# Fitting a nanobody to a helical patch on RaiA

A methionine near the start of a helix sits at the heart of this site on RaiA, a bacterial ribosome-associated translation inhibitor. Around it lie nonpolar and aromatic side chains, bordered by charged ones.

Target sequence: MNIRIKGTNTTLTPAMENIINKKMERLAKFIKEEDKVSVEAEVDPKNKQGLRFRVEIDIQPKGHYADARGRELYEALDLAIPKIKEQLAKEKDKKLSERRGARGVKGTK

Starting nanobody: DVQLQESGGGLVQAGGSLRLSCAASGSIDSFRHMGWWRQAPGKEREFVARIDYLGLIYIADSVKGRFTISIDSAENTLALQMNRLKPEDTAVYYCFAHDDEDYWGQGTQVTVSS

Modelled complex:
Amino acid sequence: MNIRIKGTNTTLTPAMENIINKKMERLAKFIKEEDKVSVEAEVDPKNKQGLRFRVEIDIQPKGHYADARGRELYEALDLAIPKIKEQLAKEKDKKLSERRGARGVKGTK
Amino acid sequence: DVQLQESGGGLVQAGGSLRLSCAASGSIDSFRHMGWWRQAPGKEREFVARIDYLGLIYIADSVKGRFTISIDSAENTLALQMNRLKPEDTAVYYCFAHDDEDYWGQGTQVTVSS
Repeated sequence: MNIRIKGTNTTLTPAMENIINKKMERLAKFIKEEDKVSVEAEVDPKNKQGLRFRVEIDIQPKGHYADARGRELYEALDLAIPKIKEQLAKEKDKKLSERRGARGVKGTK
Repeated sequence: DVQLQESGGGLVQAGGSLRLSCAASGSIDSFRHMGWWRQAPGKEREFVARIDYLGLIYIADSVKGRFTISIDSAENTLALQMNRLKPEDTAVYYCFAHDDEDYWGQGTQVTVSS
């Protein structure tokens, strides 16, 4: 999975990029080759002791989006990724239900 | 499965320099932080230096200004440059890395003679 990574108010280190790529692998089974996956890591320089990291995940053309904040980059990722995963899983289940419903195999829900 | 292997330890005279290296079986740039700890005979293991995933460096007061920690991504190693060594720096030096779990090297002996 190819991910476009952007840092805002921070310089991305190789370790930051590897952490993002590793965490995002949890979504790989839901991502098609034509999907464009973007991750933005933003640092609030004024909030050094609070939730100073914000992570934004965007998947196009599907249009899935989530963000979350954390004290560390990996904590923000751990909160944002489940939000996207839930959206992707719901979309996959909806498509499967529509195919079955169109054939009349499963009409009750 | 991460394995860490230290090298570069040995015997050196006081005032001398030594460079320790730590090779990782996985990518050196995959950890939340990496660092060095040391244990002198009869003492508890103590923190020496750490570098985190943001590139921030933390160094124990006892070695500040004498020791430098760095990552060489091309060689996939963590290094500790030790200058102006003192007999009290004599210890086994351990490479350490953390992500979801802690990983320790087997240690390398540094002996500083008077």

Every structure and outcome here comes from computation, not experiment. Residues are numbered sequentially along each chain, not by an antibody scheme.

Initially, the nanobody's CDR2 loop lays Tyr53 and Leu54 against the target's Met16, while CDR1 contributes Asp29 and Arg32. Each round mutates the working design, the best so far, and is compared with it.

Round 1. With tryptophan in place of Asp29 and aspartate in place of Ser30, both in CDR1, the design ranks higher. Asp29 packed on the target's Pro14 and made a backbone hydrogen bond to Asn18. Trp29 loses that bond but covers both Pro14 and Ala15, a nonpolar surface that plausibly suits a broad ring. Asp30 hydrogen-bonds to Asn18, which serine only grazed. The pair, sharing the credit, enters the working design.

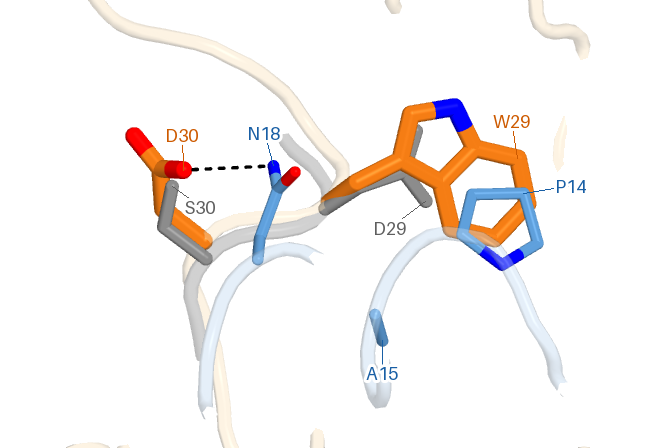
Tryptophan in place of Asp29 and aspartate in place of Ser30 near the target's Pro14, Ala15 and Asn18, with old side chains gray, new ones orange and target residues blue. Each close-up shows one of several predicted models, with close polar atoms joined by dashes; the discussion ignores those that don't recur across predictions.

Round 2. Proline in place of Arg32 and phenylalanine in place of Gly55 rank far lower, and no reliable binding pose emerges. Arg32 packed on the target's Tyr74, and Gly55 just brushed Thr13. Proline may distort CDR1, or the bulky ring may crowd CDR2. Neither is kept.

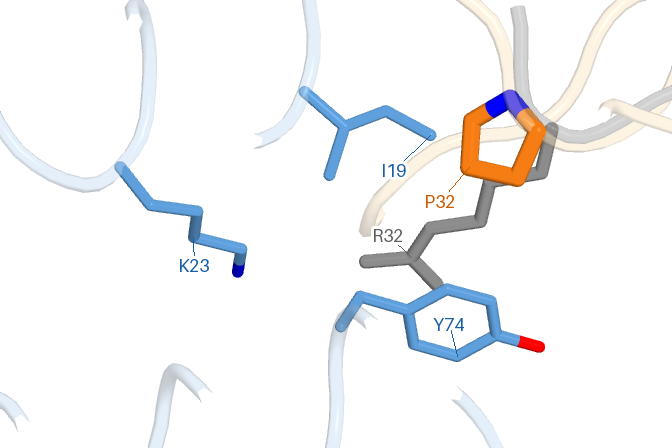
Proline in place of Arg32, near the target's Ile19, Lys23 and Tyr74.

Round 3. Aspartate in place of Trp29, with arginine in place of Leu54, drops the design far down the ranking. Its pose is uncertain, but both mutations put charge where nonpolar side chains packed: Trp29 on the target's Pro14 and Ala15, and Leu54 on its Met16 and Phe53. Both are discarded.

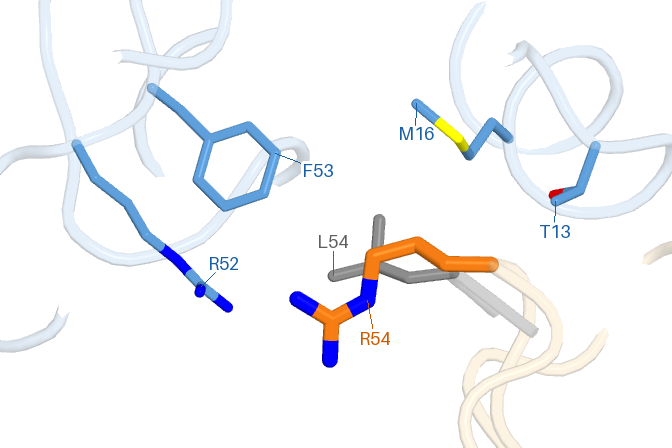
Arginine in place of Leu54, overlaid on the earlier pose beside the target's Met16, Arg52 and Phe53.

Round 4. Histidine in place of Phe31, plus leucine in place of Asp99 in CDR3, ranks far lower and is set aside. The model cannot place this variant confidently. The original residues only skimmed the target's Ala15 and Lys22, respectively, so the contacts do not explain the drop.

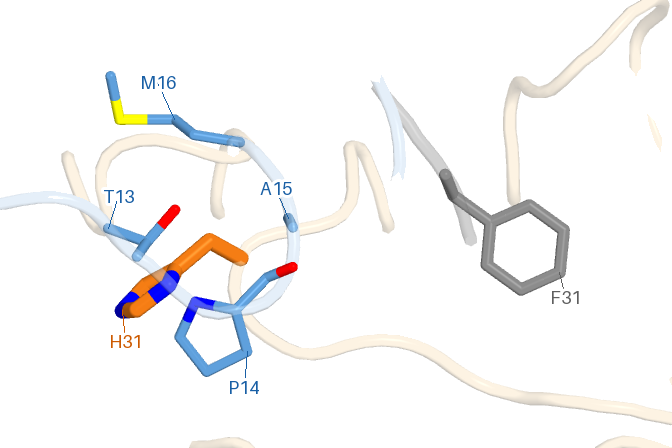
Histidine in place of Phe31, overlaid on the earlier pose near the target's Pro14, Ala15 and Met16.

Round 5. Given glycine in place of Asp30 and alanine in place of Tyr53, the nanobody ranks far lower, without a dependable pose. Tyr53 packed on the target's Met16, Ile19, Leu73 and Tyr74. It also hydrogen-bonded to Glu72 and the Leu73 backbone, and made a backbone hydrogen bond to Thr13. A methyl group is unlikely to fill that space, and glycine lacks the side chain that reached Asn18. The working design stands.

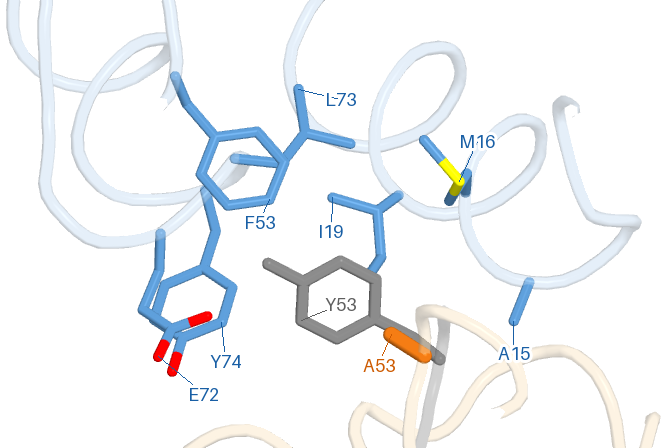
Alanine in place of Tyr53, overlaid on the earlier pose among the target's Met16, Ile19, Glu72, Leu73 and Tyr74.

Round 6. Asparagine in place of Tyr53 and lysine in place of Leu54 also rank far lower and are dropped. No convincing complex forms in the model. Both original residues covered the target's Met16, and a small amide and a charged amine are probably poor partners for its greasy side chain.

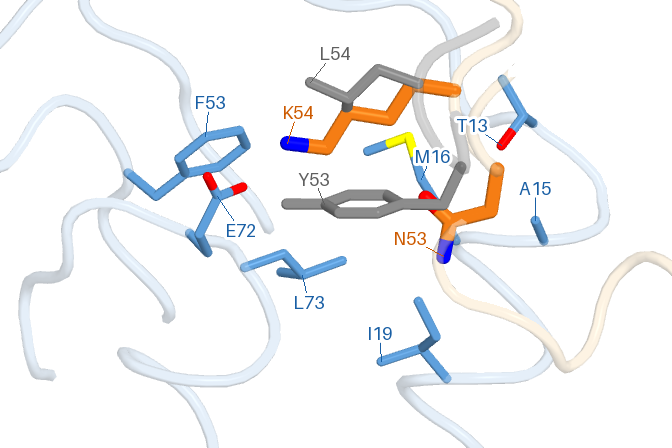
Asparagine in place of Tyr53 and lysine in place of Leu54, overlaid on the earlier pose by the target's Met16 and Phe53.

Round 7. Serine in place of Trp29, alongside arginine in place of Leu54, yields a much lower rank and no settled pose. Serine offers little surface to the target's Pro14 and Ala15, while arginine again brings charge to its Met16 and Phe53. Either could be responsible, and neither stays.

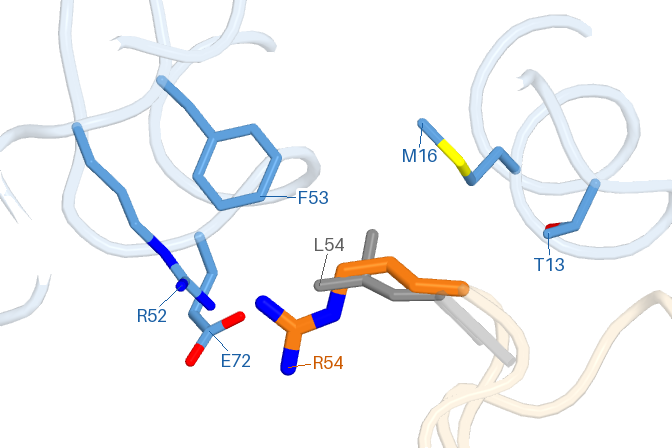
Arginine in place of Leu54, overlaid on the earlier pose near the target's Thr13, Met16 and Phe53.

Round 8. The variant with histidine in place of Arg32 and arginine in place of Leu54 ranks far lower, its placement unresolved. Histidine should ease the repulsion between Arg32 and the target's Lys23. Arginine at 54, now shared by three low-ranking variants, is the likelier burden. The pair is not retained.

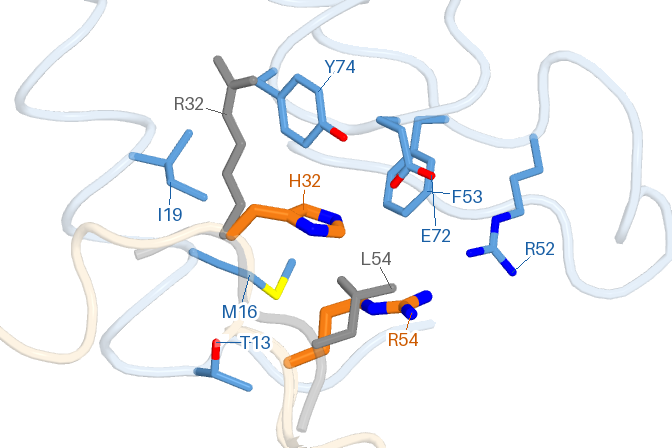
Histidine in place of Arg32 and arginine in place of Leu54, overlaid on the earlier pose with the target's Met16, Phe53 and Tyr74.

Round 9. Histidine in place of Arg32, this time with alanine in place of Gly55, ranks higher. The mostly neutral His32 still packs on the target's Tyr74 without holding a positive charge near Lys23. Ala55 touches Thr13 as lightly as glycine did, and the nanobody's Asp30 gains a salt bridge to the target's Lys22. Charge relief is a plausible cause, though neither mutation is tested alone. Both join the working design.

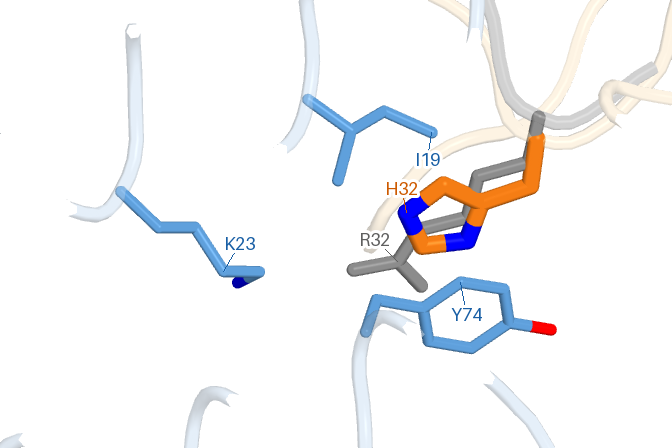
Histidine in place of Arg32, beside the target's Ile19, Lys23 and Tyr74.

Round 10. Glutamate in place of Trp29 and asparagine in place of Tyr53 send the design far lower, with no trustworthy pose. In the working design, Trp29 now packs on the target's Asn18 as well as Pro14 and Ala15, and has regained the backbone hydrogen bond to Asn18. Exchanging both large rings for polar groups probably removes too much packing, and the rings stay.

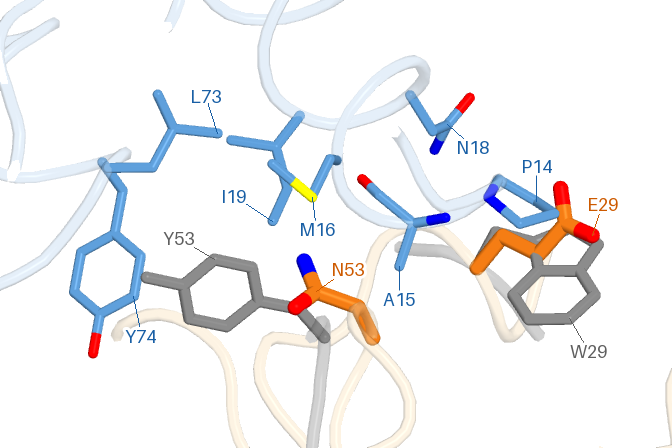
Glutamate in place of Trp29 and asparagine in place of Tyr53, overlaid on the earlier pose along the target's Pro14, Met16 and Asn18.

Round 11. With isoleucine in place of Tyr53 and tyrosine in place of Leu54, the rank is far lower and the binding mode unclear. The loop still offers an aromatic and an aliphatic side chain to the target's Met16, but in reverse order. Shape and position therefore seem to matter beyond greasiness. The original order remains.

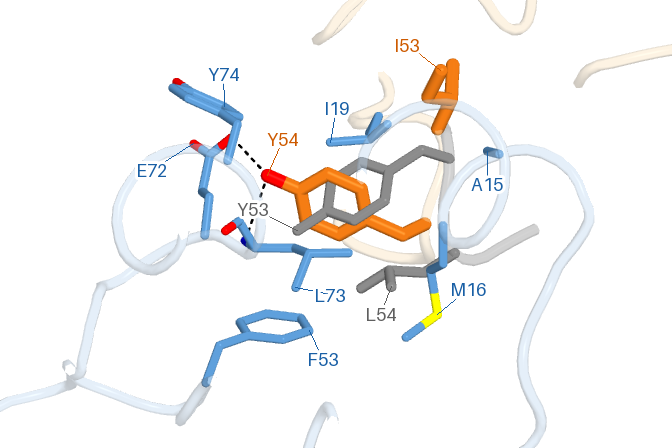
Isoleucine in place of Tyr53 and tyrosine in place of Leu54, by the target's Met16, Phe53 and Leu73.

Round 12. Glutamine in place of Asp30 and glutamate in place of Tyr53 rank far lower and go no further. No firm pose is available, but neutral glutamine cannot keep the salt bridge to the target's Lys22. Glutamate would bring negative charge to a largely nonpolar spot beside the target's own Glu72.

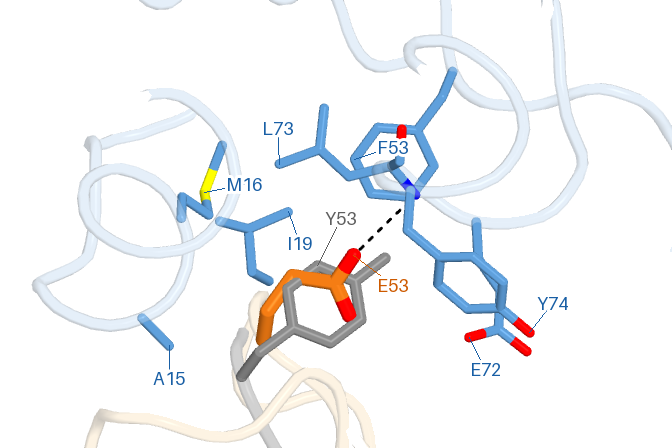
Glutamate in place of Tyr53, near the target's Met16, Glu72 and Leu73.

Round 13. A far lower rank follows from glutamate in place of Phe31 and phenylalanine in place of Tyr53. Phenylalanine keeps the ring but lacks the hydroxyl that presumably bonds to the target's Glu72 and Leu73 backbone. Glutamate adds charge where Phe31 grazed the target's Ala15 and Ile19. The pose is doubtful, the blame cannot be divided, and both are dropped.

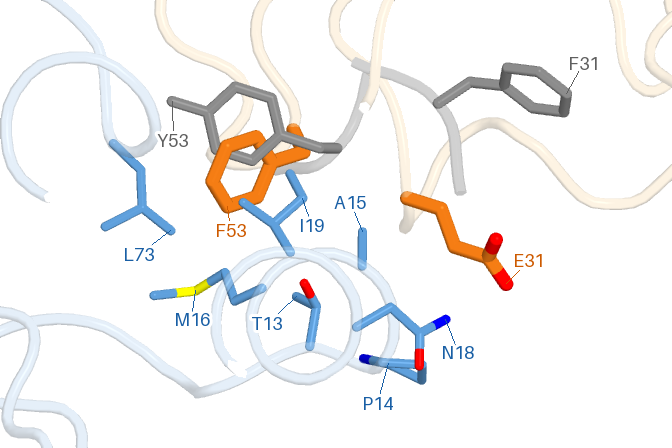
Glutamate in place of Phe31 and phenylalanine in place of Tyr53, near the target's Ala15, Ile19 and Leu73.

Round 14. Asparagine in place of Ser27 in CDR1, with leucine in place of Tyr53, ranks far lower and finds no clear pose. Ser27 scarcely met the target's Asn18, so suspicion falls mainly on leucine, which has neither tyrosine's reach nor its hydroxyl. The working design is unchanged.

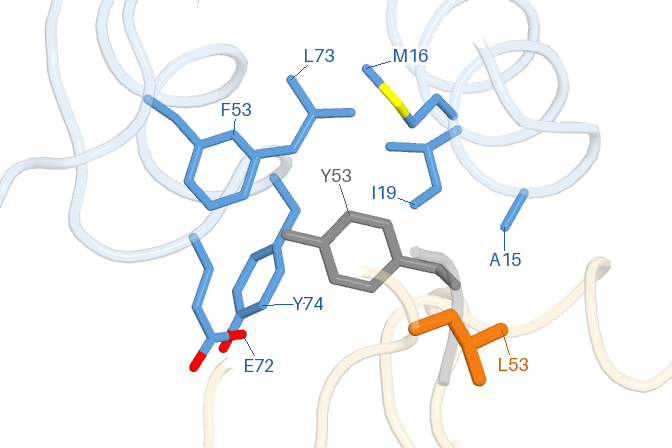
Leucine in place of Tyr53, among the target's Met16, Ile19, Leu73 and Tyr74.

Round 15. Tyrosine in place of Asp30 and arginine in place of Phe31 leave the design ranked far lower. Tyr30 packs on the target's Asn18 but gives up the hydrogen bond there and the salt bridge to Lys22, while Arg31 sets a positive charge near that lysine. The nanobody's His32 gains packing on Ile19, and its Asp100 a salt bridge to Lys23, but these apparently do not compensate. Neither mutation is adopted.

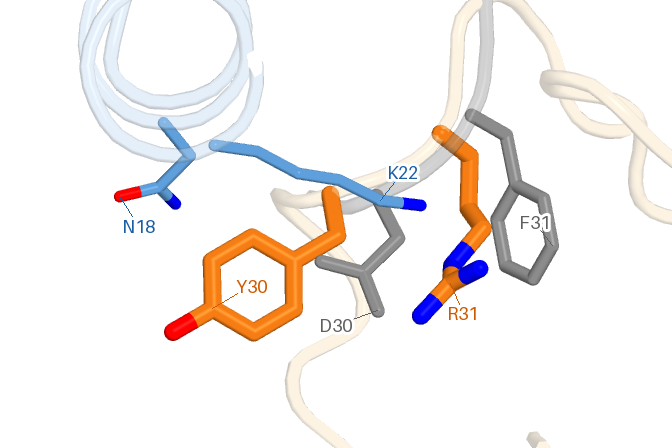
Tyrosine in place of Asp30 and arginine in place of Phe31, facing the target's Asn18 and Lys22.

Round 16. Phenylalanine in place of Tyr53 and valine in place of Leu54, though both conservative, rank far lower and lack a credible pose. The hydroxyl is gone again, and the shorter valine may not reach across the target's Met16 and Phe53. Tyrosine and leucine are retained.

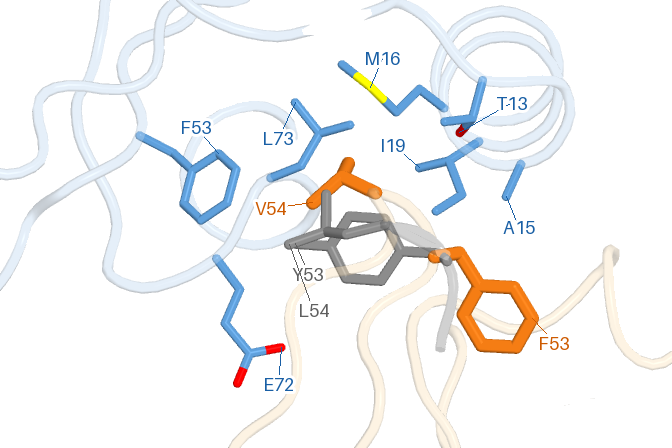
Phenylalanine in place of Tyr53 and valine in place of Leu54, near the target's Met16, Phe53 and Glu72.

Round 17. With phenylalanine in place of Leu54 and asparagine in place of Ala55, the design ranks far lower. Phe54 packs on the target's Ala15 instead of Met16 and Phe53, while Asn55 hydrogen-bonds to Thr10 and the Thr11 backbone. The nanobody's His32 picks up the target's Ile19, and Tyr53 its Phe53, but Trp29 loses its packing on Asn18 and Asp30 its salt bridge. The interface seems to shift at a net cost, and the pair is dropped.

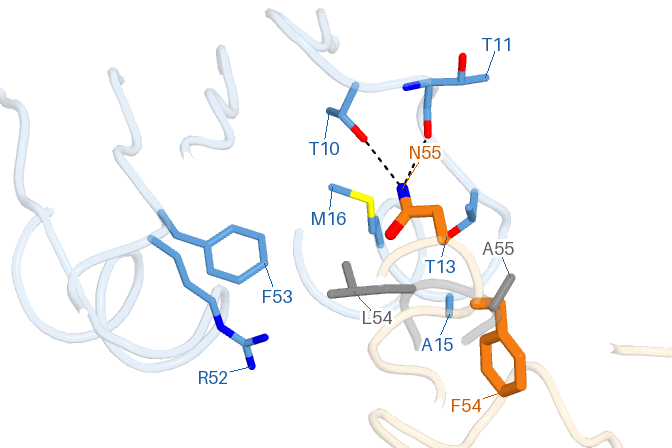
Phenylalanine in place of Leu54 and asparagine in place of Ala55, near the target's Thr10, Thr11, Ala15 and Met16.

The best design overall comes from round 9 and carries Trp29, Asp30, His32 and Ala55. It ranks far higher than the start, and its predicted interface is moderately confident.

Final nanobody: DVQLQESGGGLVQAGGSLRLSCAASGSIWDFHHMGWWRQAPGKEREFVARIDYLALIYIADSVKGRFTISIDSAENTLALQMNRLKPEDTAVYYCFAHDDEDYWGQGTQVTVSS

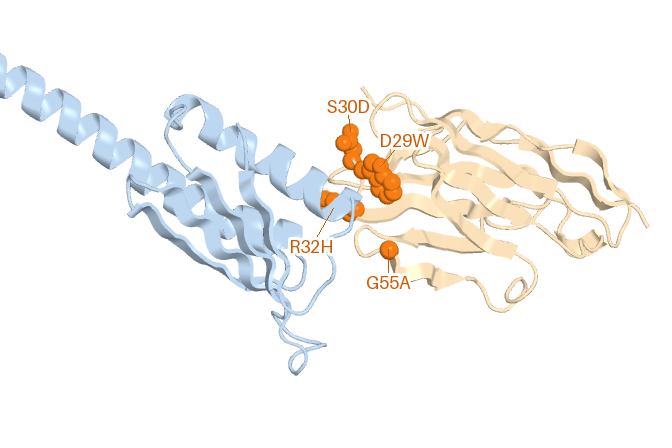
The whole final complex, with the target pale blue, the nanobody pale orange and side chains that differ from the start as orange spheres.

The predictions favor a nanobody anchored by Tyr53 and Leu54. Position 53 appears to need a ring to pack on the target's Met16, Ile19, Leu73 and Tyr74, with a hydroxyl for Glu72 and the Leu73 backbone. Position 54 suits a medium-sized aliphatic side chain against the target's Met16 and Phe53. Every variant altering either anchor ranks far lower, though each also carries a second mutation.

Around this core, the models prefer a broad aromatic at 29 over the target's Pro14 and Ala15, an aspartate at 30 for Asn18 and Lys22, a mostly neutral ring at 32 against Tyr74, and a small residue at 55. They argue against charging or reshaping the anchors, replacing Phe31 with a polar residue, and bringing positive charge near the target's Lys22 and Lys23.